Recognition of an NADH:quinone oxidoreductase by a nanobody

The surface this nanobody covers is built around an exposed strand, flanked by loops and helices, that offers both backbone groups and side chains to a partner. It belongs to an FMN-dependent NADH:quinone oxidoreductase from Cyanophyceae. All structures and binding effects here are computed rather than measured.

Target sequence: MLSPDSKPRCLLHMDVSARVQGSYSRQLTQKFVSQWQQANPHHQIIYRDIGRFPIPHIDETWVAAYESEPEERTAEMQAAIALSDTLIDELFAADCYVMGIPMYNLTVPSTFKAYLDQVFRRDRTLQIVNGIPQGQLANKKLLVITTRKYNYRVGSGREDRDFLEPYLSAIFKVIGLTDISYIHADQLASALEREHSLAKATQMIHQLALNF

Starting nanobody: QVQLVESGGGLVQPGGSLRLSCVASGFTFSPYSSYGMGWFRQAPGKEREGLSRISLGGGEYTSYSDSVKGRFTISRDNAKNTVYLQMNSLKPEDTAVYYCARLRLGRLDPSSADYWGQGTQVTVSS

Computed backbone of the complex, before any changes:
Amino acid sequence: MLSPDSKPRCLLHMDVSARVQGSYSRQLTQKFVSQWQQANPHHQIIYRDIGRFPIPHIDETWVAAYESEPEERTAEMQAAIALSDTLIDELFAADCYVMGIPMYNLTVPSTFKAYLDQVFRRDRTLQIVNGIPQGQLANKKLLVITTRKYNYRVGSGREDRDFLEPYLSAIFKVIGLTDISYIHADQLASALEREHSLAKATQMIHQLALNF
Amino acid sequence: QVQLVESGGGLVQPGGSLRLSCVASGFTFSPYSSYGMGWFRQAPGKEREGLSRISLGGGEYTSYSDSVKGRFTISRDNAKNTVYLQMNSLKPEDTAVYYCARLRLGRLDPSSADYWGQGTQVTVSS
């Protein structure tokens, strides 16, 4: 099977886990990135670690900047919204994304919510076209790797407690990210089940990385 | 005004080591930055070659060209606004002027560099 001569691409690699040591989501994203980069050594990585460096919450000055026309912002407003513009620029610059997102308290970690608040910007990641919001990150490929302590699948008795994937699918769609693949590693609190879950996730990573 | 100042070059015998430093001013090494810092080199009559880069934001992501992988190590000290290149097992073909650069989106490519240092000479001679 001949690999097509692919052009170099840019991947945004995001880690969200508050743990650095012992984080399964970080281990899995690293496996993906390593495999992906082996396919073309000229592939580029933008790395964003929001677990080690939590994203600040938006505040009153940020909201004032958001509500102002760019040319009318004060120096203080410009400074407040500068990180938002930086993060948005990364999203547009990359061709594809991999995000490692552990379940914290049934959904996304708080730093990831803060990241979303920073990047959901009218006239950047969203546009109103004929009264309808349109996401601006179309044609981007996204891999979400999630980790969970327990089994939340249908039949587990916990399925109504999983707000991670439903929230991610809904919120990404708002900004136009609809080409989403999921790899879920669950039951990581059980030593026996953990090995199986990680092996399955690794197999899926190898399959996806070669053509991502 | 952004400035990058390299130091630590000099004459060294084959197999030796040098540590280059690049002190940045006019901007701060922020963990939220989308920039990276990189090391390049240019030997007489050759094109400028990317060697290594390190991200400034989002944690520390490093990469290396094949020609230096395993021998050179890039690092940074944000408190000193400084990036380093530890060069071990130096060879005569490492003789060049070494440049520090600030890289848009951390891309190790001359066209991604928006600021360059003045360069520091490294000579590896027996």

Numbering is sequential along each chain and follows no antibody scheme. Initially, Pro31 and Tyr32 in the binder's first recognition loop, CDR1, lie against target Phe53. CDR2 meets target Ile45, Tyr47 and Asp49, while CDR3 touches target Ile46. Each variant is made from and compared with the best design so far, called the reference.

Variant 1. R107L yields a binder predicted to grip the target more firmly than the starting design. The CDR3 arginine only grazes target Cys10 and Gln44, whereas leucine settles against Gln44, and the backbone of binder Leu108 gains a hydrogen bond to that residue. A compact nonpolar side chain may let the loop sit closer. The substitution is kept.

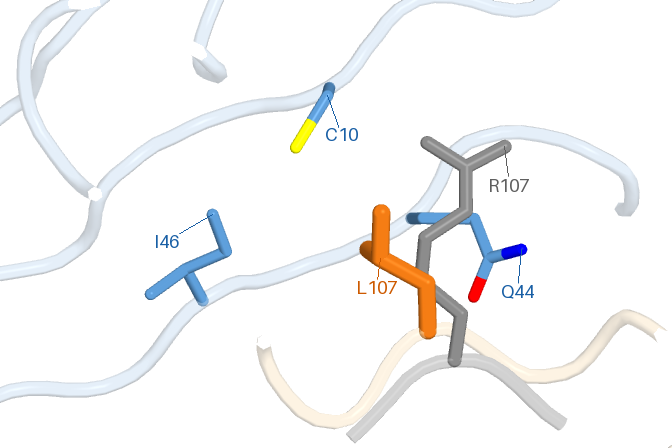
R107L beside target Cys10, Gln44 and Ile46, with the old side chain gray, the new one orange and target residues blue. In every panel, a dashed line is a polar contact in that particular model; a bond that most other predictions lack is treated as absent in the text.

Variant 2. With G57R/G58D/L107H, predicted engagement of the target wanes sharply. In the reference, binder Gly58 shares a backbone hydrogen bond with target Asp49, Gly57 skims the strand, and Leu107 rests on target Gln44. The variant cannot be placed reliably, so contacts cannot identify the cause. It is discarded.

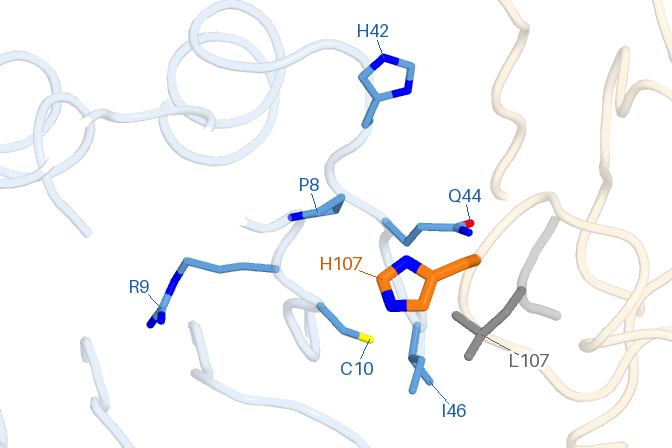
L107H laid onto the reference pose, near target Cys10, His42, Gln44 and Ile46.

Variant 3. The G106A change seems to do little or nothing to predicted binding. Neither glycine nor alanine makes a lasting target contact from this CDR3 position, and the reference stands.

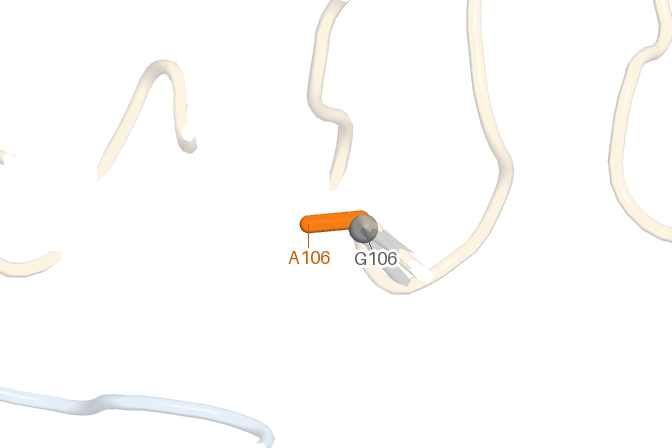
G106A, with no target residue close enough to draw.

Variant 4. After S55Q, the binder is expected to gain affinity. The CDR2 serine has no stable contact, but glutamine lies against target Tyr47 and hydrogen-bonds to its backbone, presumably because the longer side chain can reach the strand. Elsewhere, binder Leu105 gains contact with target Asp89, and binder Tyr32 loses its backbone bond to target Arg48. Gln55 is carried forward.

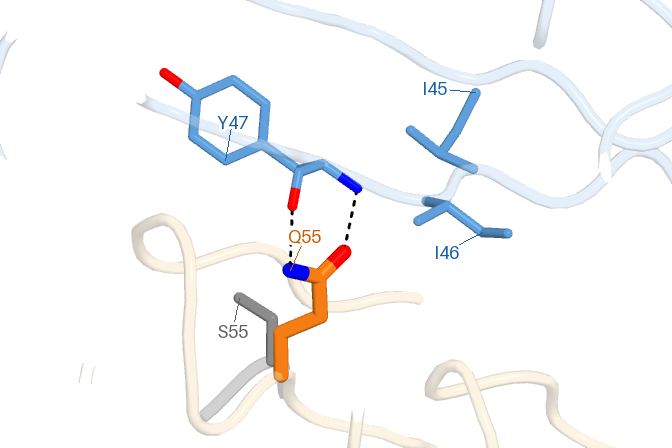
S55Q beside target Ile45, Ile46 and Tyr47.

Variant 5. G59L gives a binder modelled to hold the target less firmly. Leucine turns a glancing CDR2 contact with target Tyr47 into a closer one, but binder Gln55 loses its packing there, and binder Gly58 its bond to target Asp49. Binder Tyr61 also exchanges target Gln37 for His13 and Val33. The bulk appears to shift the loop at a net cost, and Gly59 stays.

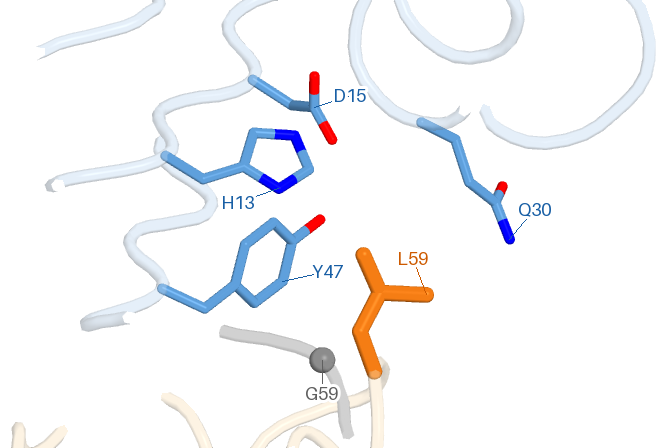
G59L with the old binder laid onto the new pose, near target His13, Asp15, Gln30 and Tyr47.

Variant 6. For Q55S/L107R/S112A, computed engagement falls steeply. Binder position 55 releases target Tyr47, position 107 again merely brushes target Gln44, and position 112 has no lasting contact in either form. Reversing both earlier gains probably explains the loss, although S112A is not tested alone. The reference is unchanged.

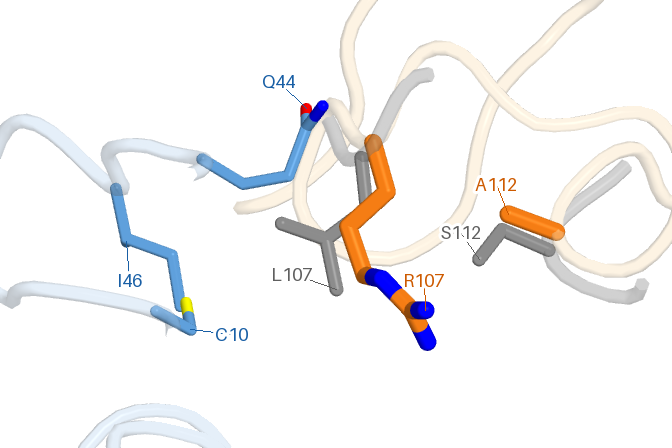
L107R and S112A, with target Cys10, Gln44 and Ile46.

Variant 7. The P31L/Y32V/Y61W change seems to hurt predicted binding badly. It replaces the two CDR1 rings that meet target Phe53, along with the CDR2 tyrosine that bonds to target Gln37 and leans on Ile45. No dependable model of the complex emerges, and the damage cannot be apportioned. None of the three is kept.

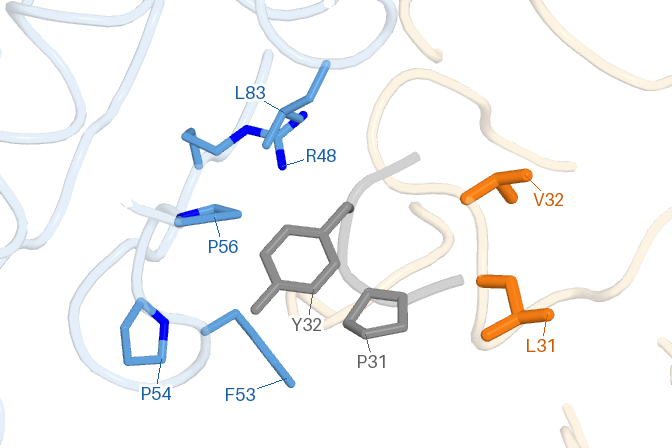
Y32V and P31L laid onto the reference pose, near target Arg48, Phe53, Pro54 and Leu83.

Variant 8. After S34R/G58F/G106T, a large loss of affinity is predicted. In the reference, binder Ser34 fits against target Thr86 and Glu90, binder Gly58 bonds to target Asp49, and binder Gly106 grazes target Gln44. All three replacements are larger, so crowding is plausible, but the variant's placement is too uncertain to tell. It is set aside.

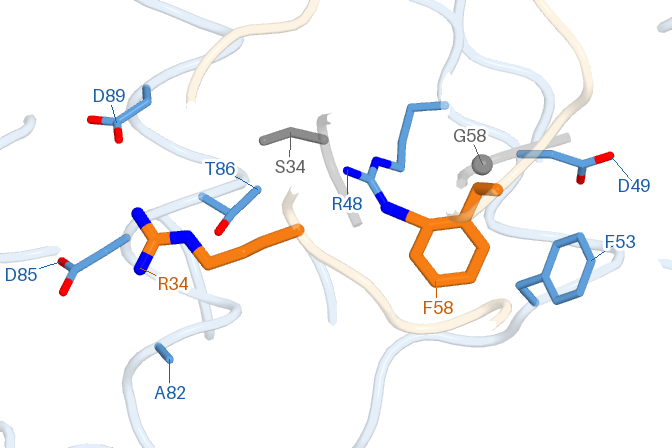
G58F and S34R, with target residues including Asp49, Phe53, Thr86 and Asp89.

Variant 9. G58V/L105I/G106A yields a binder predicted to grip more firmly. Binder Val58 trades the backbone bond to target Asp49 for nonpolar contact with Tyr47 and Phe53. Binder Ile105 keeps target Asp89 and Glu90 and adds Ala93, while binder Ala106 only skims the strand. The backbones of binder Pro31 and Tyr32 gain bonds to target Arg48, and binder Arg53 gains one to target Gln44, though binder Tyr61 loses its bond to target Gln37. G106A alone is about neutral in an earlier background, which points tentatively to the branched residues without separating them. All three enter the reference.

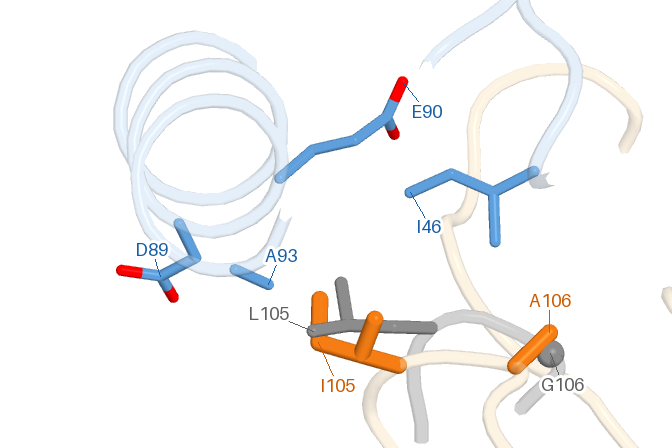
L105I and G106A beside target Ile46, Asp89, Glu90 and Ala93.

Variant 10. With S112L, predicted engagement intensifies. Neither serine nor leucine at this CDR3 position touches the target consistently, so the contacts leave the gain unexplained. Leu112 is retained.

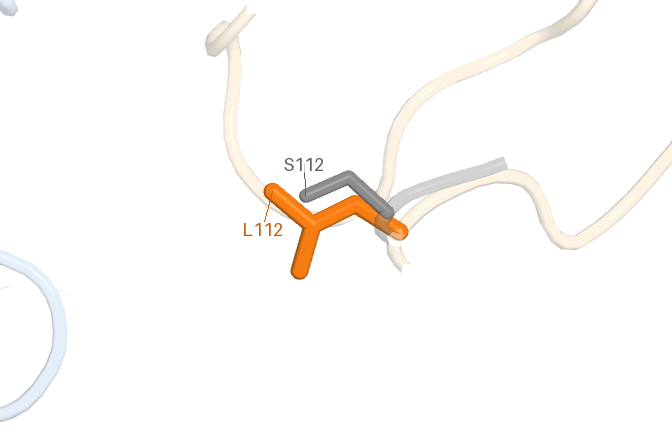
S112L, with no target residue near enough to be shown.

Variant 11. The P31M change appears to hurt computed affinity severely. Methionine still meets target Phe53, but the backbone bonds from binder positions 31 and 33 to target Arg48 disappear. Proline restricts backbone rotation and may hold CDR1 in a shape that a flexible residue cannot maintain. Pro31 stays.

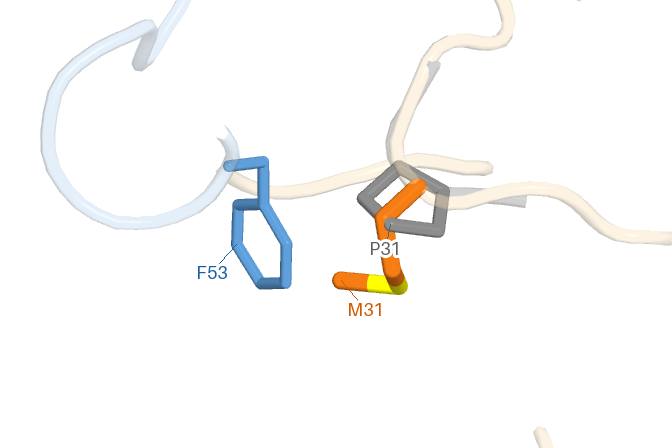
P31M beside target Phe53.

Variant 12. After P31E, the binder is expected to bind far more weakly. Glutamate finds no stable partner, and binder residues 31 to 33 all lose their backbone bonds to target Arg48. Binder Tyr32 also releases the backbone of target Pro54. A charge probably suits the aromatic face of target Phe53 poorly, and proline's constraint is again missing. The variant is dropped.

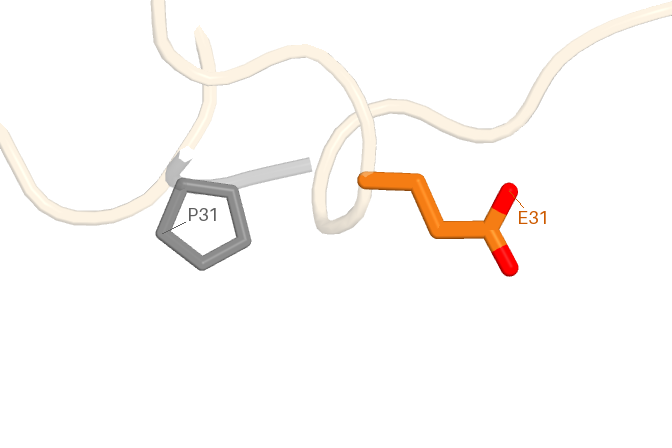
P31E with the old binder laid onto the new pose and no target residue close enough to draw.

Variant 13. Y61K yields a binder modelled to grip far less firmly. The reference tyrosine hydrogen-bonds to target His13 and nestles among Val33, Ile45 and Tyr47. Lysine keeps only the last two contacts, and binder Pro31 and Ser33 lose their bonds to target Arg48. A thin, charged chain seems a poor replacement for a broad ring on this largely nonpolar patch. Tyr61 remains.

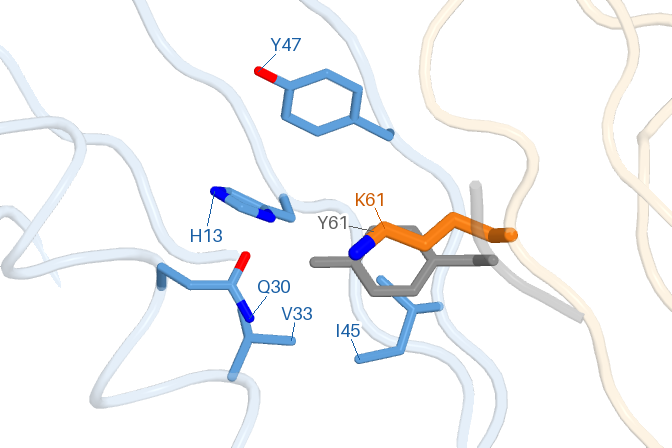
Y61K among target His13, Gln30, Val33, Ile45 and Tyr47.

Variant 14. Predicted engagement by the I105M variant weakens greatly. Methionine preserves contact with target Asp89, Glu90 and Ala93, but both it and binder Leu107 lose target Ile46. Binder Pro31 and Ser33 again release target Arg48. Isoleucine's branched shape may fit between strand and helix better than a linear chain, and it is retained.

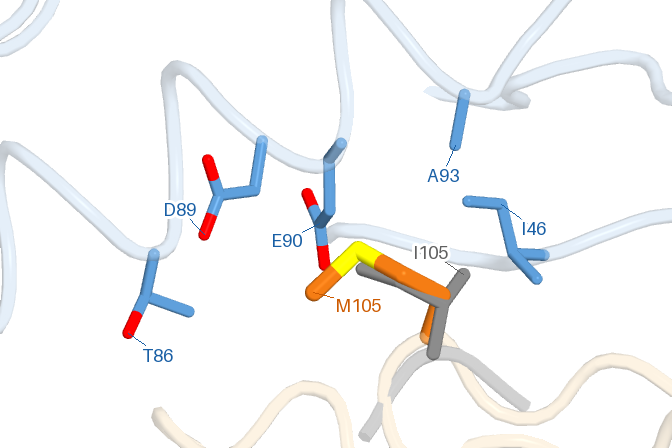
I105M beside target Ile46, Thr86, Asp89, Glu90 and Ala93.

Variant 15. The P31G change seems highly damaging to predicted binding. Glycine scarcely reaches target Phe53, and the CDR1 hydrogen bonds to target Arg48 and Pro54 vanish. A new salt bridge from binder Arg104 to target Asp89 does not compensate. The result again suggests that proline organizes the loop, and the reference stands.

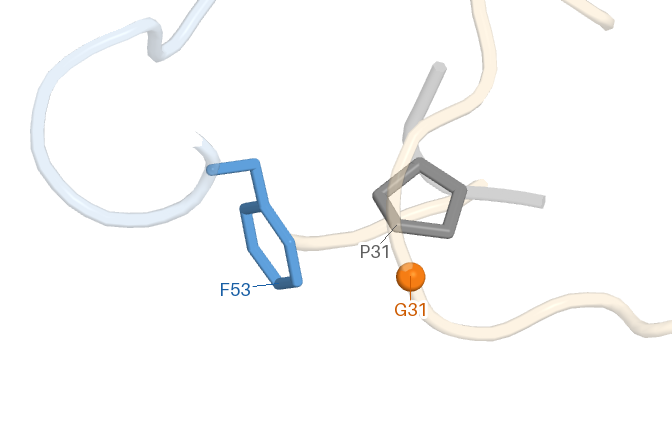
P31G beside target Phe53.

The best design overall is variant 10, which carries S55Q/G58V/L105I/G106A/R107L/S112L. It is predicted to bind far better than the starting nanobody, and its interface is modelled with confidence.

Final sequence: QVQLVESGGGLVQPGGSLRLSCVASGFTFSPYSSYGMGWFRQAPGKEREGLSRIQLGVGEYTSYSDSVKGRFTISRDNAKNTVYLQMNSLKPEDTAVYYCARLRIALLDPSLADYWGQGTQVTVSS

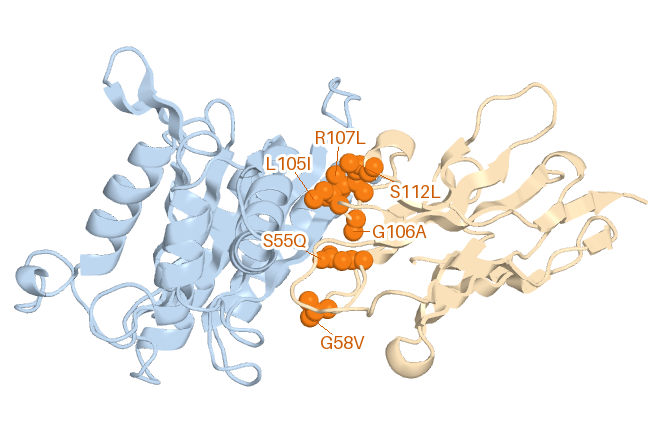
The final complex, with the target pale blue, the binder pale orange and side chains that differ from the start as orange spheres.

The predictions favor a binder that hydrogen-bonds along the target strand from Gln44 to Arg48 and covers the nonpolar surfaces beside it. The binder supplies those bonds through the backbones of residues 31 to 33 and Leu108, and the long polar side chains of Arg53 and Gln55. Its packing comes from rigid Pro31 and aromatic Tyr32 at target Phe53, a tyrosine at 61 that also bonds to target His13, and branched nonpolar residues at 58, 105 and 107, although Val58 is never tested alone. Binder Leu112 is favored for reasons the contacts do not reveal.

On the binder, the predictions argue against methionine, glutamate or glycine at 31, leucine at 59, lysine at 61, methionine at 105 and arginine at 107. Nonpolar character alone appears insufficient: a side chain should fit its own patch while leaving the network of bonds along the strand largely intact.